# Side chains at the interface of a minibinder and a transcriptional repressor

Our target is a transcriptional repressor, or possibly one domain of it: MTNSNSNTTRPNLLALLEDHGLRITAPRQKIVDYIHGAAEGFTAEKMADDLSNVSRATVFRTLKILLEANVICRLSMPGGNPRYSLSRVDHHHHTVCISCGRVGEFRASTIERLLKGIESDIPGAIVGHNIEFYIKCDACV

Our starting design is a minibinder of 63 residues: RTLLELFNEAWDIFKEEAPELSDDEIENYAYKLAEMLYENGLGGISDEEFFRRAMEIIREIRQ

The predicted pose of the binder on its target:
């Protein structure tokens, strides 16, 4: 079996949907495959349009569950519909290209140290964070 | 509110207030309500008004 590369980036979305009481159906398999193939992110509307043989309601129900389980994350888009991407285990540090909508990920230890340094200034327990940069990617500059 | 956010809120209302409906029925009614609100520029209505509209749909179903 040649699946060692896939273990680092792919939560088992079908198992998660099943744990939330959803049957594994052909439409939901198509949605999961779409998400895995959309490495640079997607909008809910584009996915629903691209999967024309899956009802829009089914797409939205499936996305609802995946968002609630934190296995996909929502990225704000100035002047447009939100984009979504598969969550990484460690942090939600993203770039979003304002020209083409391409989503990238980044990690920066300086940002992590800054965030740790402000924990005492925030009332309550921090349960997560999101950092987004709006950029023009290399293809759009 | 986006179309997906309206859908999520509608789903939760139907699930809580109309438990006799199947998940497939709720899915379809929730999308229809969310779509109507979104396409008519009503995504910003109050939670109270949103709930009232969802209950109107439930009452029609129960007739």
């Amino acid at each position: 079996m040649t699946n060692s590369n896939s273990n680092t980036t792919r939560p088992n979305l079908l198992a998660l949907l099943e744990d939330h009481g959803l049957r594994i159906t052909a439409p939901r398999q198509k949605i999961v495959d779409y998400i895995h193939g959309a490495a640079e992110g997607f909008t809910a509307e584009k996915m629903a349009d691209d999967l024309s043989n899956v009802s829009r309601a089914t797409v939205f129900r499936t996305l609802k569950i995946l968002l609630e389980a934190n296995v996909i994350c929502r990225l704000s888009m100035p002047g447009g519909n939100p984009r979504y991407s598969l969550s990484r285990v460690d942090h939600h540090h993203h770039t979003v290209c304002i020209s083409c909508g391409r989503v990238g990920e980044f990690r920066a230890s300086t940002i992590e140290r800054l965030l740790k340094g402000i924990e005492s200034d925030i009332p309550g327990a921090i349960v997560g964070h999101n950092i987004e940069f709006y950029i023009k990617c290399d293809a759009c500059v | 509110r986006t179309l997906l956010e309206l859908f999520n809120e509608a789903w939760d209302i139907f699930k809580e207030e109309a438990p006799e409906l199947s998940d497939d029925e709720i899915e379809n009614y929730a999308y229809k309500l969310a779509e109507m609100l979104y396409e008519n520029g009503l995504g910003g209505i109050s939670d109270e008004e949103f709930f009232r509209r969802a209950m109107e749909i439930i009452r029609e179903i129960r007739q």

The site centres on a target helix carrying Arg56, Ala57, Thr58, Phe60, Arg61 and Lys64, with Arg74, Pro82 and Tyr84 nearby. The binder meets it mainly with its first two helices. All the structures and binding changes we discuss come from computation, not experiment.

In each heading and replacement, the residue being changed belongs to the binder.

## Phenylalanine 7 to tyrosine

We begin in the first helix, where Phe7 lies against the target's Phe60 and Arg61. With tyrosine here, the binder may well bind much less avidly, the prediction says. The variant has no reliable placement on the target. Perhaps the added hydroxyl lacks room or a hydrogen-bonding partner.

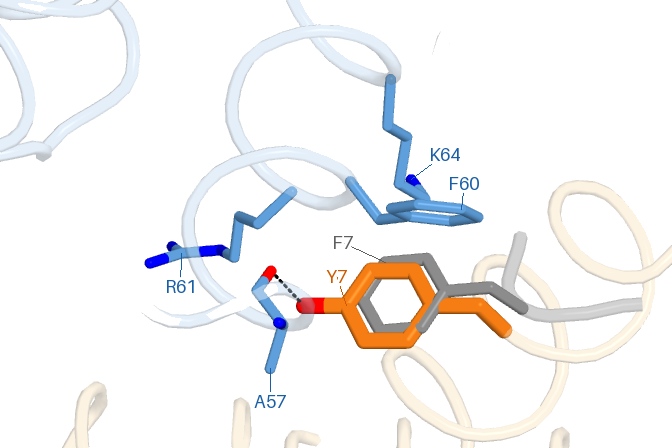
Phenylalanine 7 to tyrosine near Phe60 and Arg61, with the old side chain gray, the new one orange and target residues blue. Dashes in these pictures mark polar contacts in a single prediction; the discussion ignores those that don't recur across predictions.

## Tyrosine 31 to arginine

Tyr31, in the second helix, hydrogen-bonds to the target's Arg56 and touches Ala57 and Phe60. Arginine is a large predicted loss for binding. No dependable complex emerges, plausibly because we trade a flat ring for a positive charge beside Arg56.

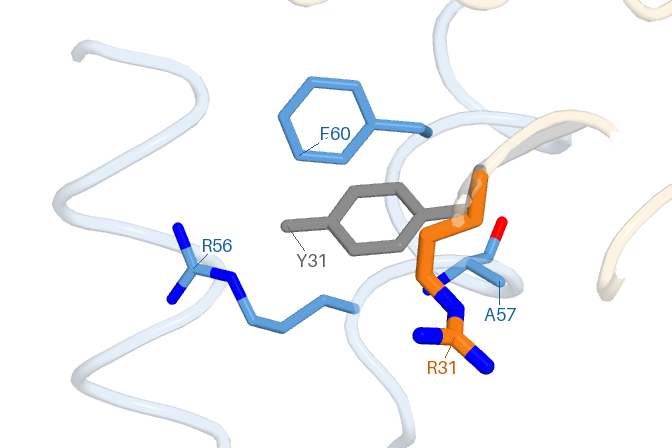
Tyrosine 31 to arginine, overlaid on the earlier pose, with the target's Arg56, Ala57 and Phe60.

## Tyrosine 31 to tryptophan

Now we give that same position, facing the target's Arg56, Ala57 and Phe60, a larger ring. Tryptophan seems to diminish predicted affinity sharply. Its placement is uncertain, but we can infer that an aromatic ring alone does not suffice.

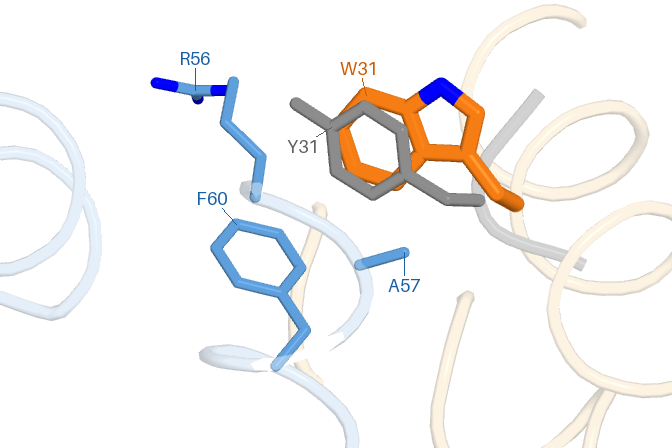
Tyrosine 31 to tryptophan beside the target's Arg56, Ala57 and Phe60.

## Leucine 3 to phenylalanine

Leu3, early in the first helix, touches the target's Phe60. The likely effect of phenylalanine is that modelled binding gets much weaker. The binder finds no clear position, and the rigid ring may be too bulky here.

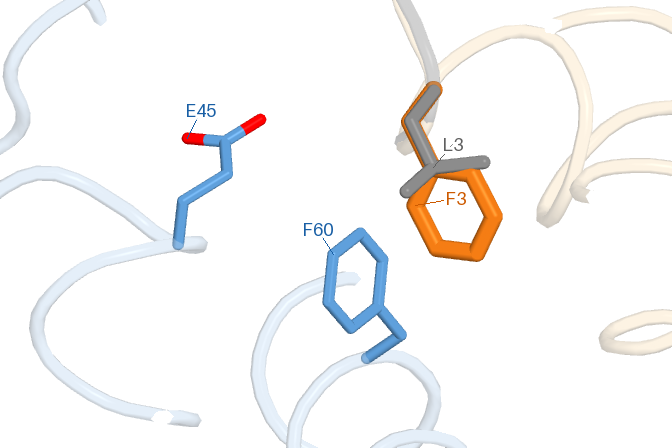
Leucine 3 to phenylalanine, overlaid on the earlier pose, with the target's Glu45 and Phe60.

## Glutamate 5 to arginine

Glu5, in the first helix, forms a salt bridge with the target's Arg74. Probably, arginine leaves the binder holding on less tightly, according to the calculation. The resulting arrangement is uncertain, but reversing the charge would turn attraction into repulsion.

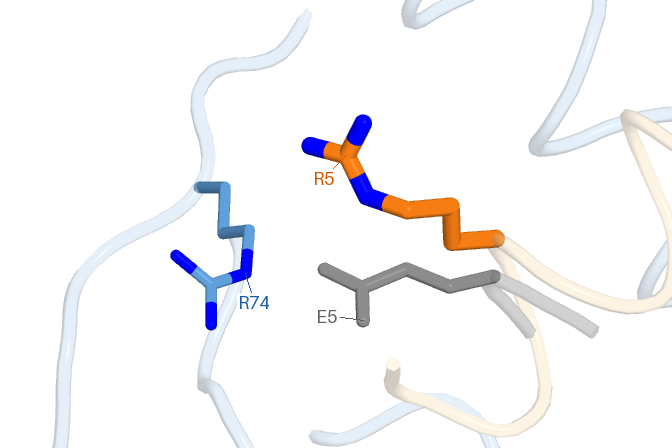
Glutamate 5 to arginine beside the target's Arg74.

## Glutamate 27 to tyrosine

Glu27, in the second helix, rests against the target's Ala57 and Arg61 and hydrogen-bonds to Thr58, including its backbone. We set the tyrosine variant against the best design so far, and its computed binding is far inferior. It does not settle convincingly, perhaps because a neutral ring cannot reproduce the carboxylate's polar contacts.

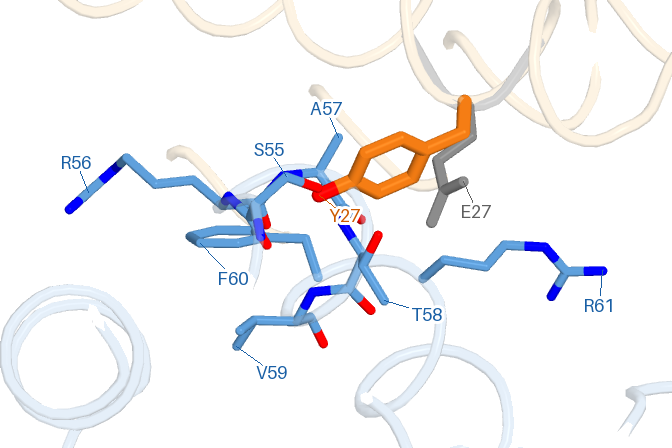
Glutamate 27 to tyrosine, overlaid on the earlier pose, with target residues Ser55 through Arg61.

## Glutamate 27 to arginine

Next we reverse the charge of Glu27, the partner of the target's Ala57, Thr58 and Arg61. With arginine, the binder is expected to bind far less avidly. We get no trustworthy structure, though repulsion from Arg61 is a reasonable explanation.

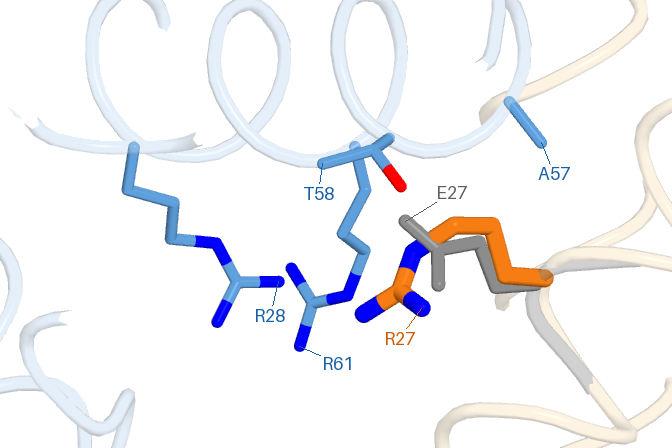
Glutamate 27 to arginine, overlaid on the earlier pose, with the target's Arg28, Ala57, Thr58 and Arg61.

## Leucine 4 to isoleucine

Leu4, in the first helix, contacts the target's Phe60 and Tyr84. Its isomer isoleucine is a large loss for predicted binding, with no secure docking. Isoleucine is just as greasy, so shape is the likely issue: it branches right beside the backbone.

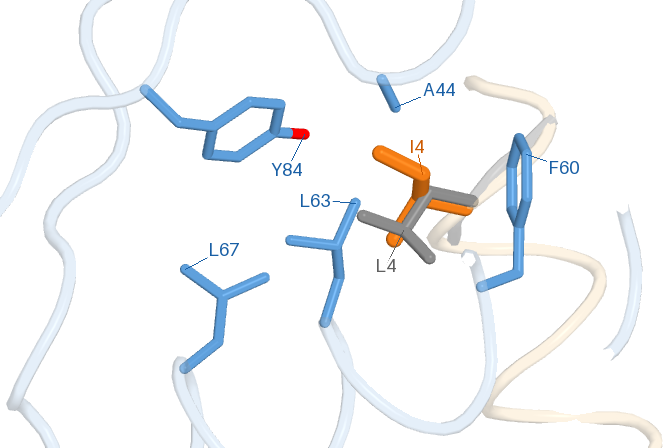
Leucine 4 to isoleucine, overlaid on the earlier pose, with the target's Phe60, Leu63 and Tyr84.

## Leucine 3 to valine

We return to Leu3, against the target's Phe60, with a smaller side chain. Valine seems to diminish computed affinity, and the binder's position becomes doubtful. It may fall short of Phe60; taken with phenylalanine, this suggests a preference for leucine's size.

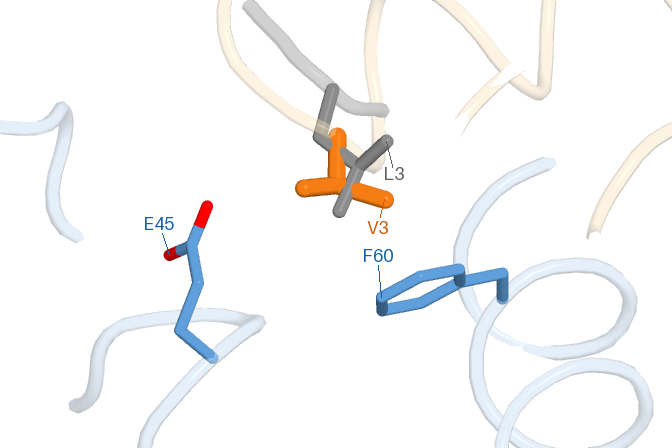
Leucine 3 to valine near the target's Glu45 and Phe60.

## Leucine 4 to lysine

Here Leu4, beside the target's Phe60 and Tyr84, gives way to a long, charged side chain. The expected effect is that binding gets much weaker. No credible complex forms in the model, presumably because burying a charge among nonpolar groups is costly.

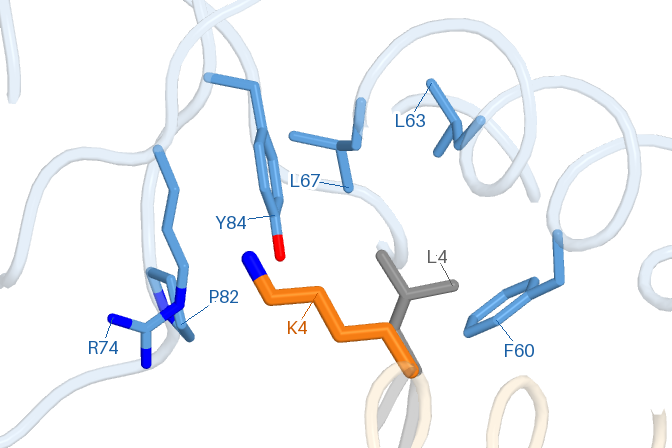
Leucine 4 to lysine, overlaid on the earlier pose, with the target's Phe60, Leu63, Leu67 and Tyr84.

## Tryptophan 11 to glutamate

Trp11, in the first helix, lies along the target's Arg61 and Lys64. Glutamate is predicted to leave the binder binding much less tightly, without a well-defined position. Although its charge complements both neighbors, it probably cannot replace the broad ring covering their long side chains.

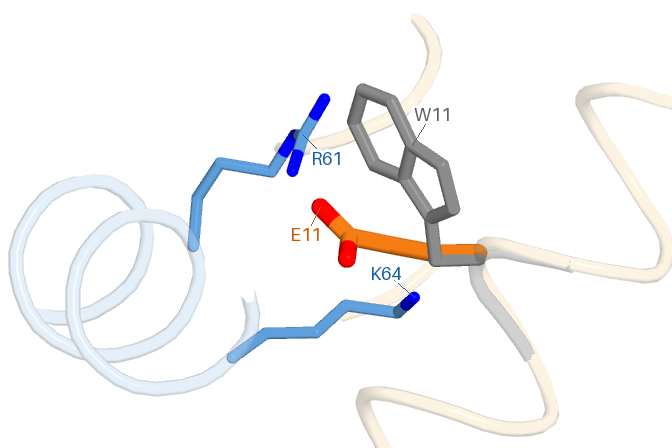
Tryptophan 11 to glutamate, overlaid on the earlier pose, with the target's Arg61 and Lys64.

## Tyrosine 31 to phenylalanine

This replacement removes only the hydroxyl from Tyr31, which meets the target's Arg56, Ala57 and Phe60. Against the best design so far, still the starting one, modelled binding is far inferior. The placement is unreliable, but all three replacements here point to tyrosine's hydrogen bond with Arg56 as important.

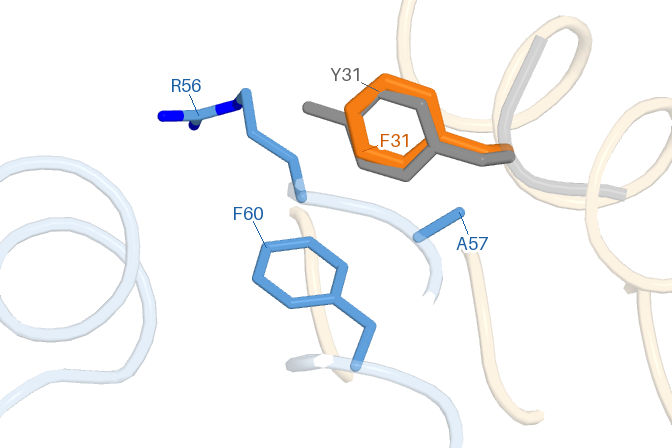
Tyrosine 31 to phenylalanine beside the target's Arg56, Ala57 and Phe60.

## Leucine 4 to methionine

We now replace Leu4, in contact with the target's Phe60 and Tyr84, with an unbranched, nonpolar chain. With methionine, the prediction is that the binder may well bind more avidly. Met4 keeps Phe60 and exchanges Tyr84 for Leu63, perhaps reaching further into the hydrophobic patch. The binder's Asp12 also no longer sits close to the target's like-charged Glu68. We carry Met4 forward.

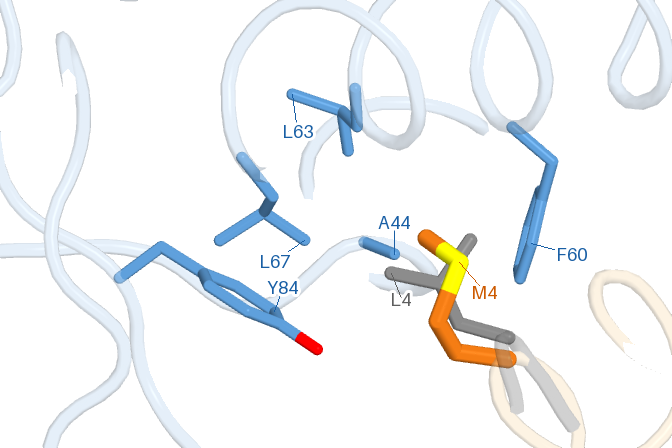
Leucine 4 to methionine among the target's Ala44, Phe60, Leu63, Leu67 and Tyr84.

## Phenylalanine 7 to asparagine

In the Met4 design, Phe7 still touches the target's Phe60 and Arg61. Asparagine is a large computed loss for binding, and yields no convincing complex. A small amide probably gives up too much nonpolar surface, so both polar replacements fit a need for a plain hydrophobic ring.

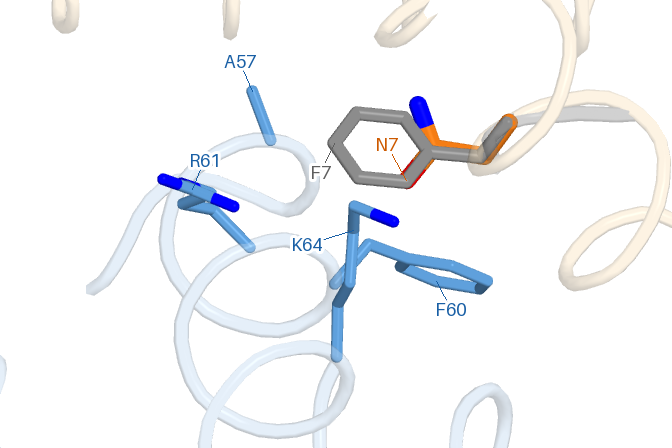
Phenylalanine 7 to asparagine, overlaid on the earlier pose, with the target's Phe60, Arg61 and Lys64.

## Asparagine 8 to isoleucine

Asn8, in the first helix, touches the target's Lys64. Isoleucine seems to enhance predicted affinity. Ile8 has the same partner, so the contacts alone do not explain the gain. It may suit lysine's hydrocarbon stem, or the binder's own helix, better than asparagine does. We keep Ile8 alongside Met4.

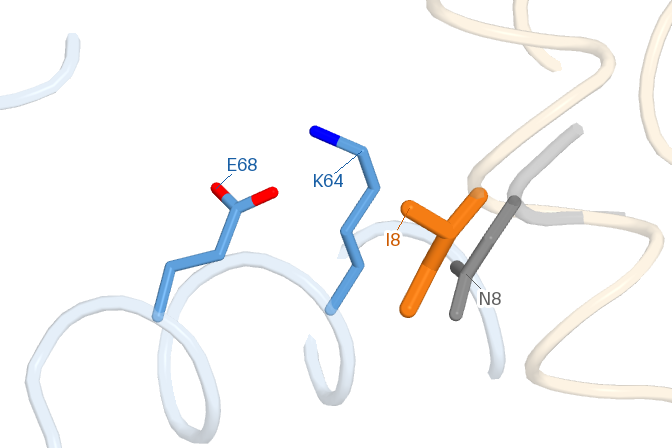
Asparagine 8 to isoleucine near the target's Lys64 and Glu68.

## Methionine 4 to phenylalanine

Met4 sits against the target's Phe60 and Leu63. The likely effect of phenylalanine is that computed binding gets stronger. Phe4 keeps both partners and adds Ala44, Lys64 and Tyr84, suggesting that the ring fills the patch more completely. The binder's backbone at positions 3 and 4 now hydrogen-bonds to the target's Glu45, and its Thr2 meets Asn81.

There are trade-offs. Naming the binder's residue first, Phe7 loses a contact with Lys64, Glu27 a hydrogen bond to Thr58, and Tyr38 one to Asn81, while Asp12 again approaches Glu68. The best design so far now carries Phe4 and Ile8.

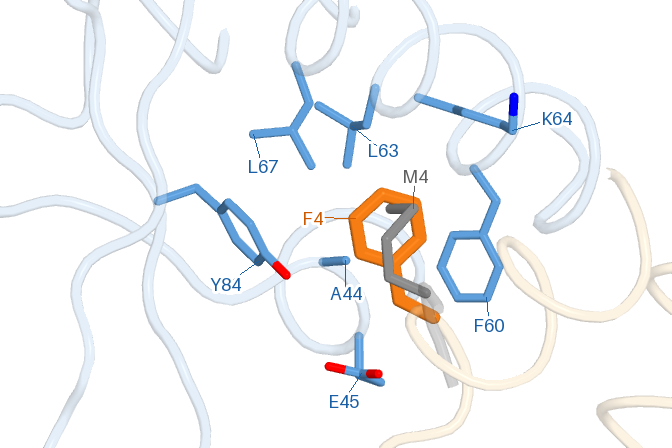
Methionine 4 to phenylalanine among the target's Ala44, Glu45, Phe60, Leu63, Lys64 and Tyr84.

## Phenylalanine 7 to tyrosine, alongside Phe4 and Ile8

We revisit this replacement in its new surroundings, where Phe7 contacts the target's Phe60 and Arg61. Probably, tyrosine leaves the binder binding much less tightly, the model indicates. Tyr7 keeps both partners and also reaches Lys64, but the binder's Tyr31 loses its hydrogen bond to Arg56. The hydroxyl may shift the fit enough to break that bond, a reminder that extra contact need not help.

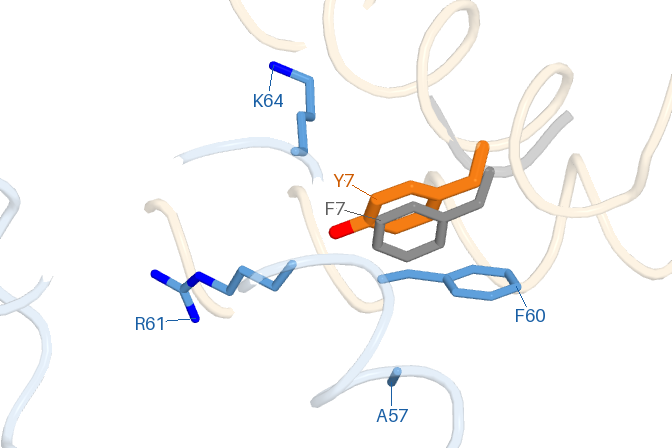
Phenylalanine 7 to tyrosine beside the target's Ala57, Phe60, Arg61 and Lys64.

## Phenylalanine 4 to glutamate

Phe4 nestles among the target's Ala44, Phe60, Leu63, Lys64 and Tyr84, with its backbone bonded to Glu45. Set against the best design so far, the glutamate variant has far inferior predicted binding and no dependable placement. As with lysine, a charge appears ill suited to this largely nonpolar patch.

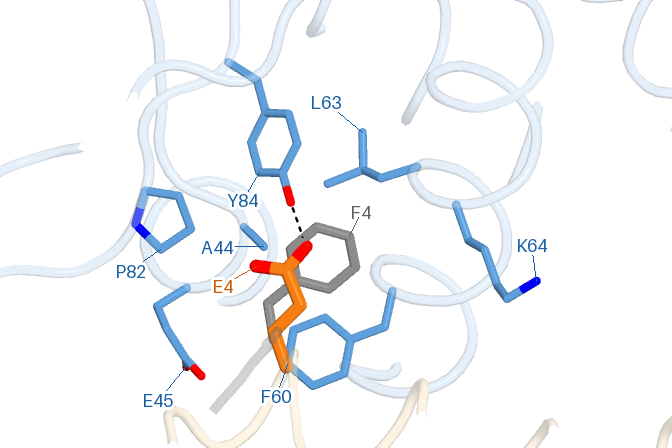
Phenylalanine 4 to glutamate, overlaid on the earlier pose, with the target's Glu45, Phe60, Leu63 and Tyr84.

## Glutamate 27 to isoleucine

In the current design, Glu27 touches the target's Ala57 and forms a salt bridge with Arg61. With isoleucine, the binder is expected to bind much less avidly. Ile27 still touches Arg61, but the salt bridge and the Ala57 contact disappear. Together with tyrosine and arginine, this suggests that the negative charge matters.

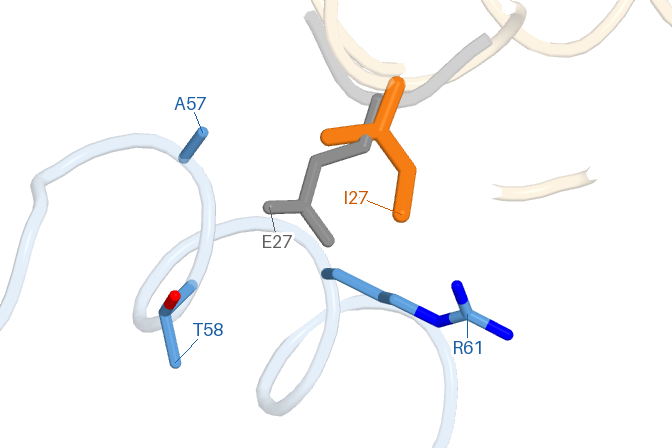
Glutamate 27 to isoleucine beside the target's Ala57, Thr58 and Arg61.

## What this target wants from a binder

The best design overall differs from the start by leucine 4 to phenylalanine and asparagine 8 to isoleucine. Its interface is modelled with confidence, and its predicted binding is far better than the starting design's.

Here is its sequence: RTLFELFIEAWDIFKEEAPELSDDEIENYAYKLAEMLYENGLGGISDEEFFRRAMEIIREIRQ

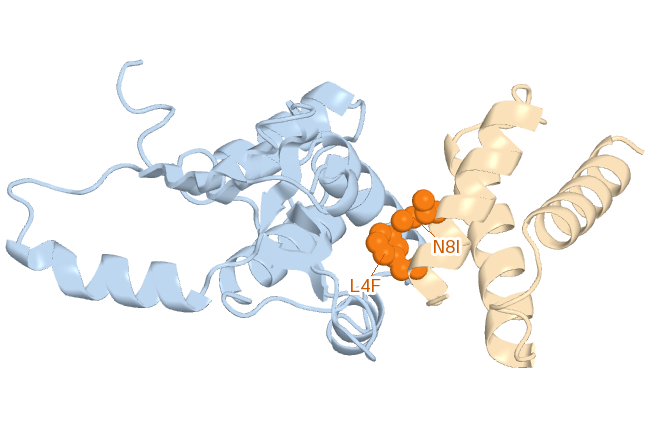
The final complex, with the target pale blue, the binder pale orange and the side chains that differ from the start as orange spheres.

The predictions favor a hydrophobic core around the target's Phe60. At binder position 4, they prefer phenylalanine, then methionine, to leucine. Beside it they favor leucine at 3 and phenylalanine at 7, with isoleucine at 8 against the target's Lys64 and tryptophan at 11 across Arg61 and Lys64.

Around that core, they favor polar partners for the target's arginines: the binder's Tyr31 for Arg56, Glu27 for Arg61 and Glu5 for Arg74. The binder's Asp23 and Asp24 also pair with Arg61, and Asp12 with Lys64, though no variant tests them.

They disfavor a charge or isoleucine at position 4, a larger or smaller residue at 3, polar groups at 7, and trading the ring at 11 for an acid. They also argue against giving up the hydroxyl at 31 or the negative charge at 27, and against placing a positive charge opposite the target's arginines.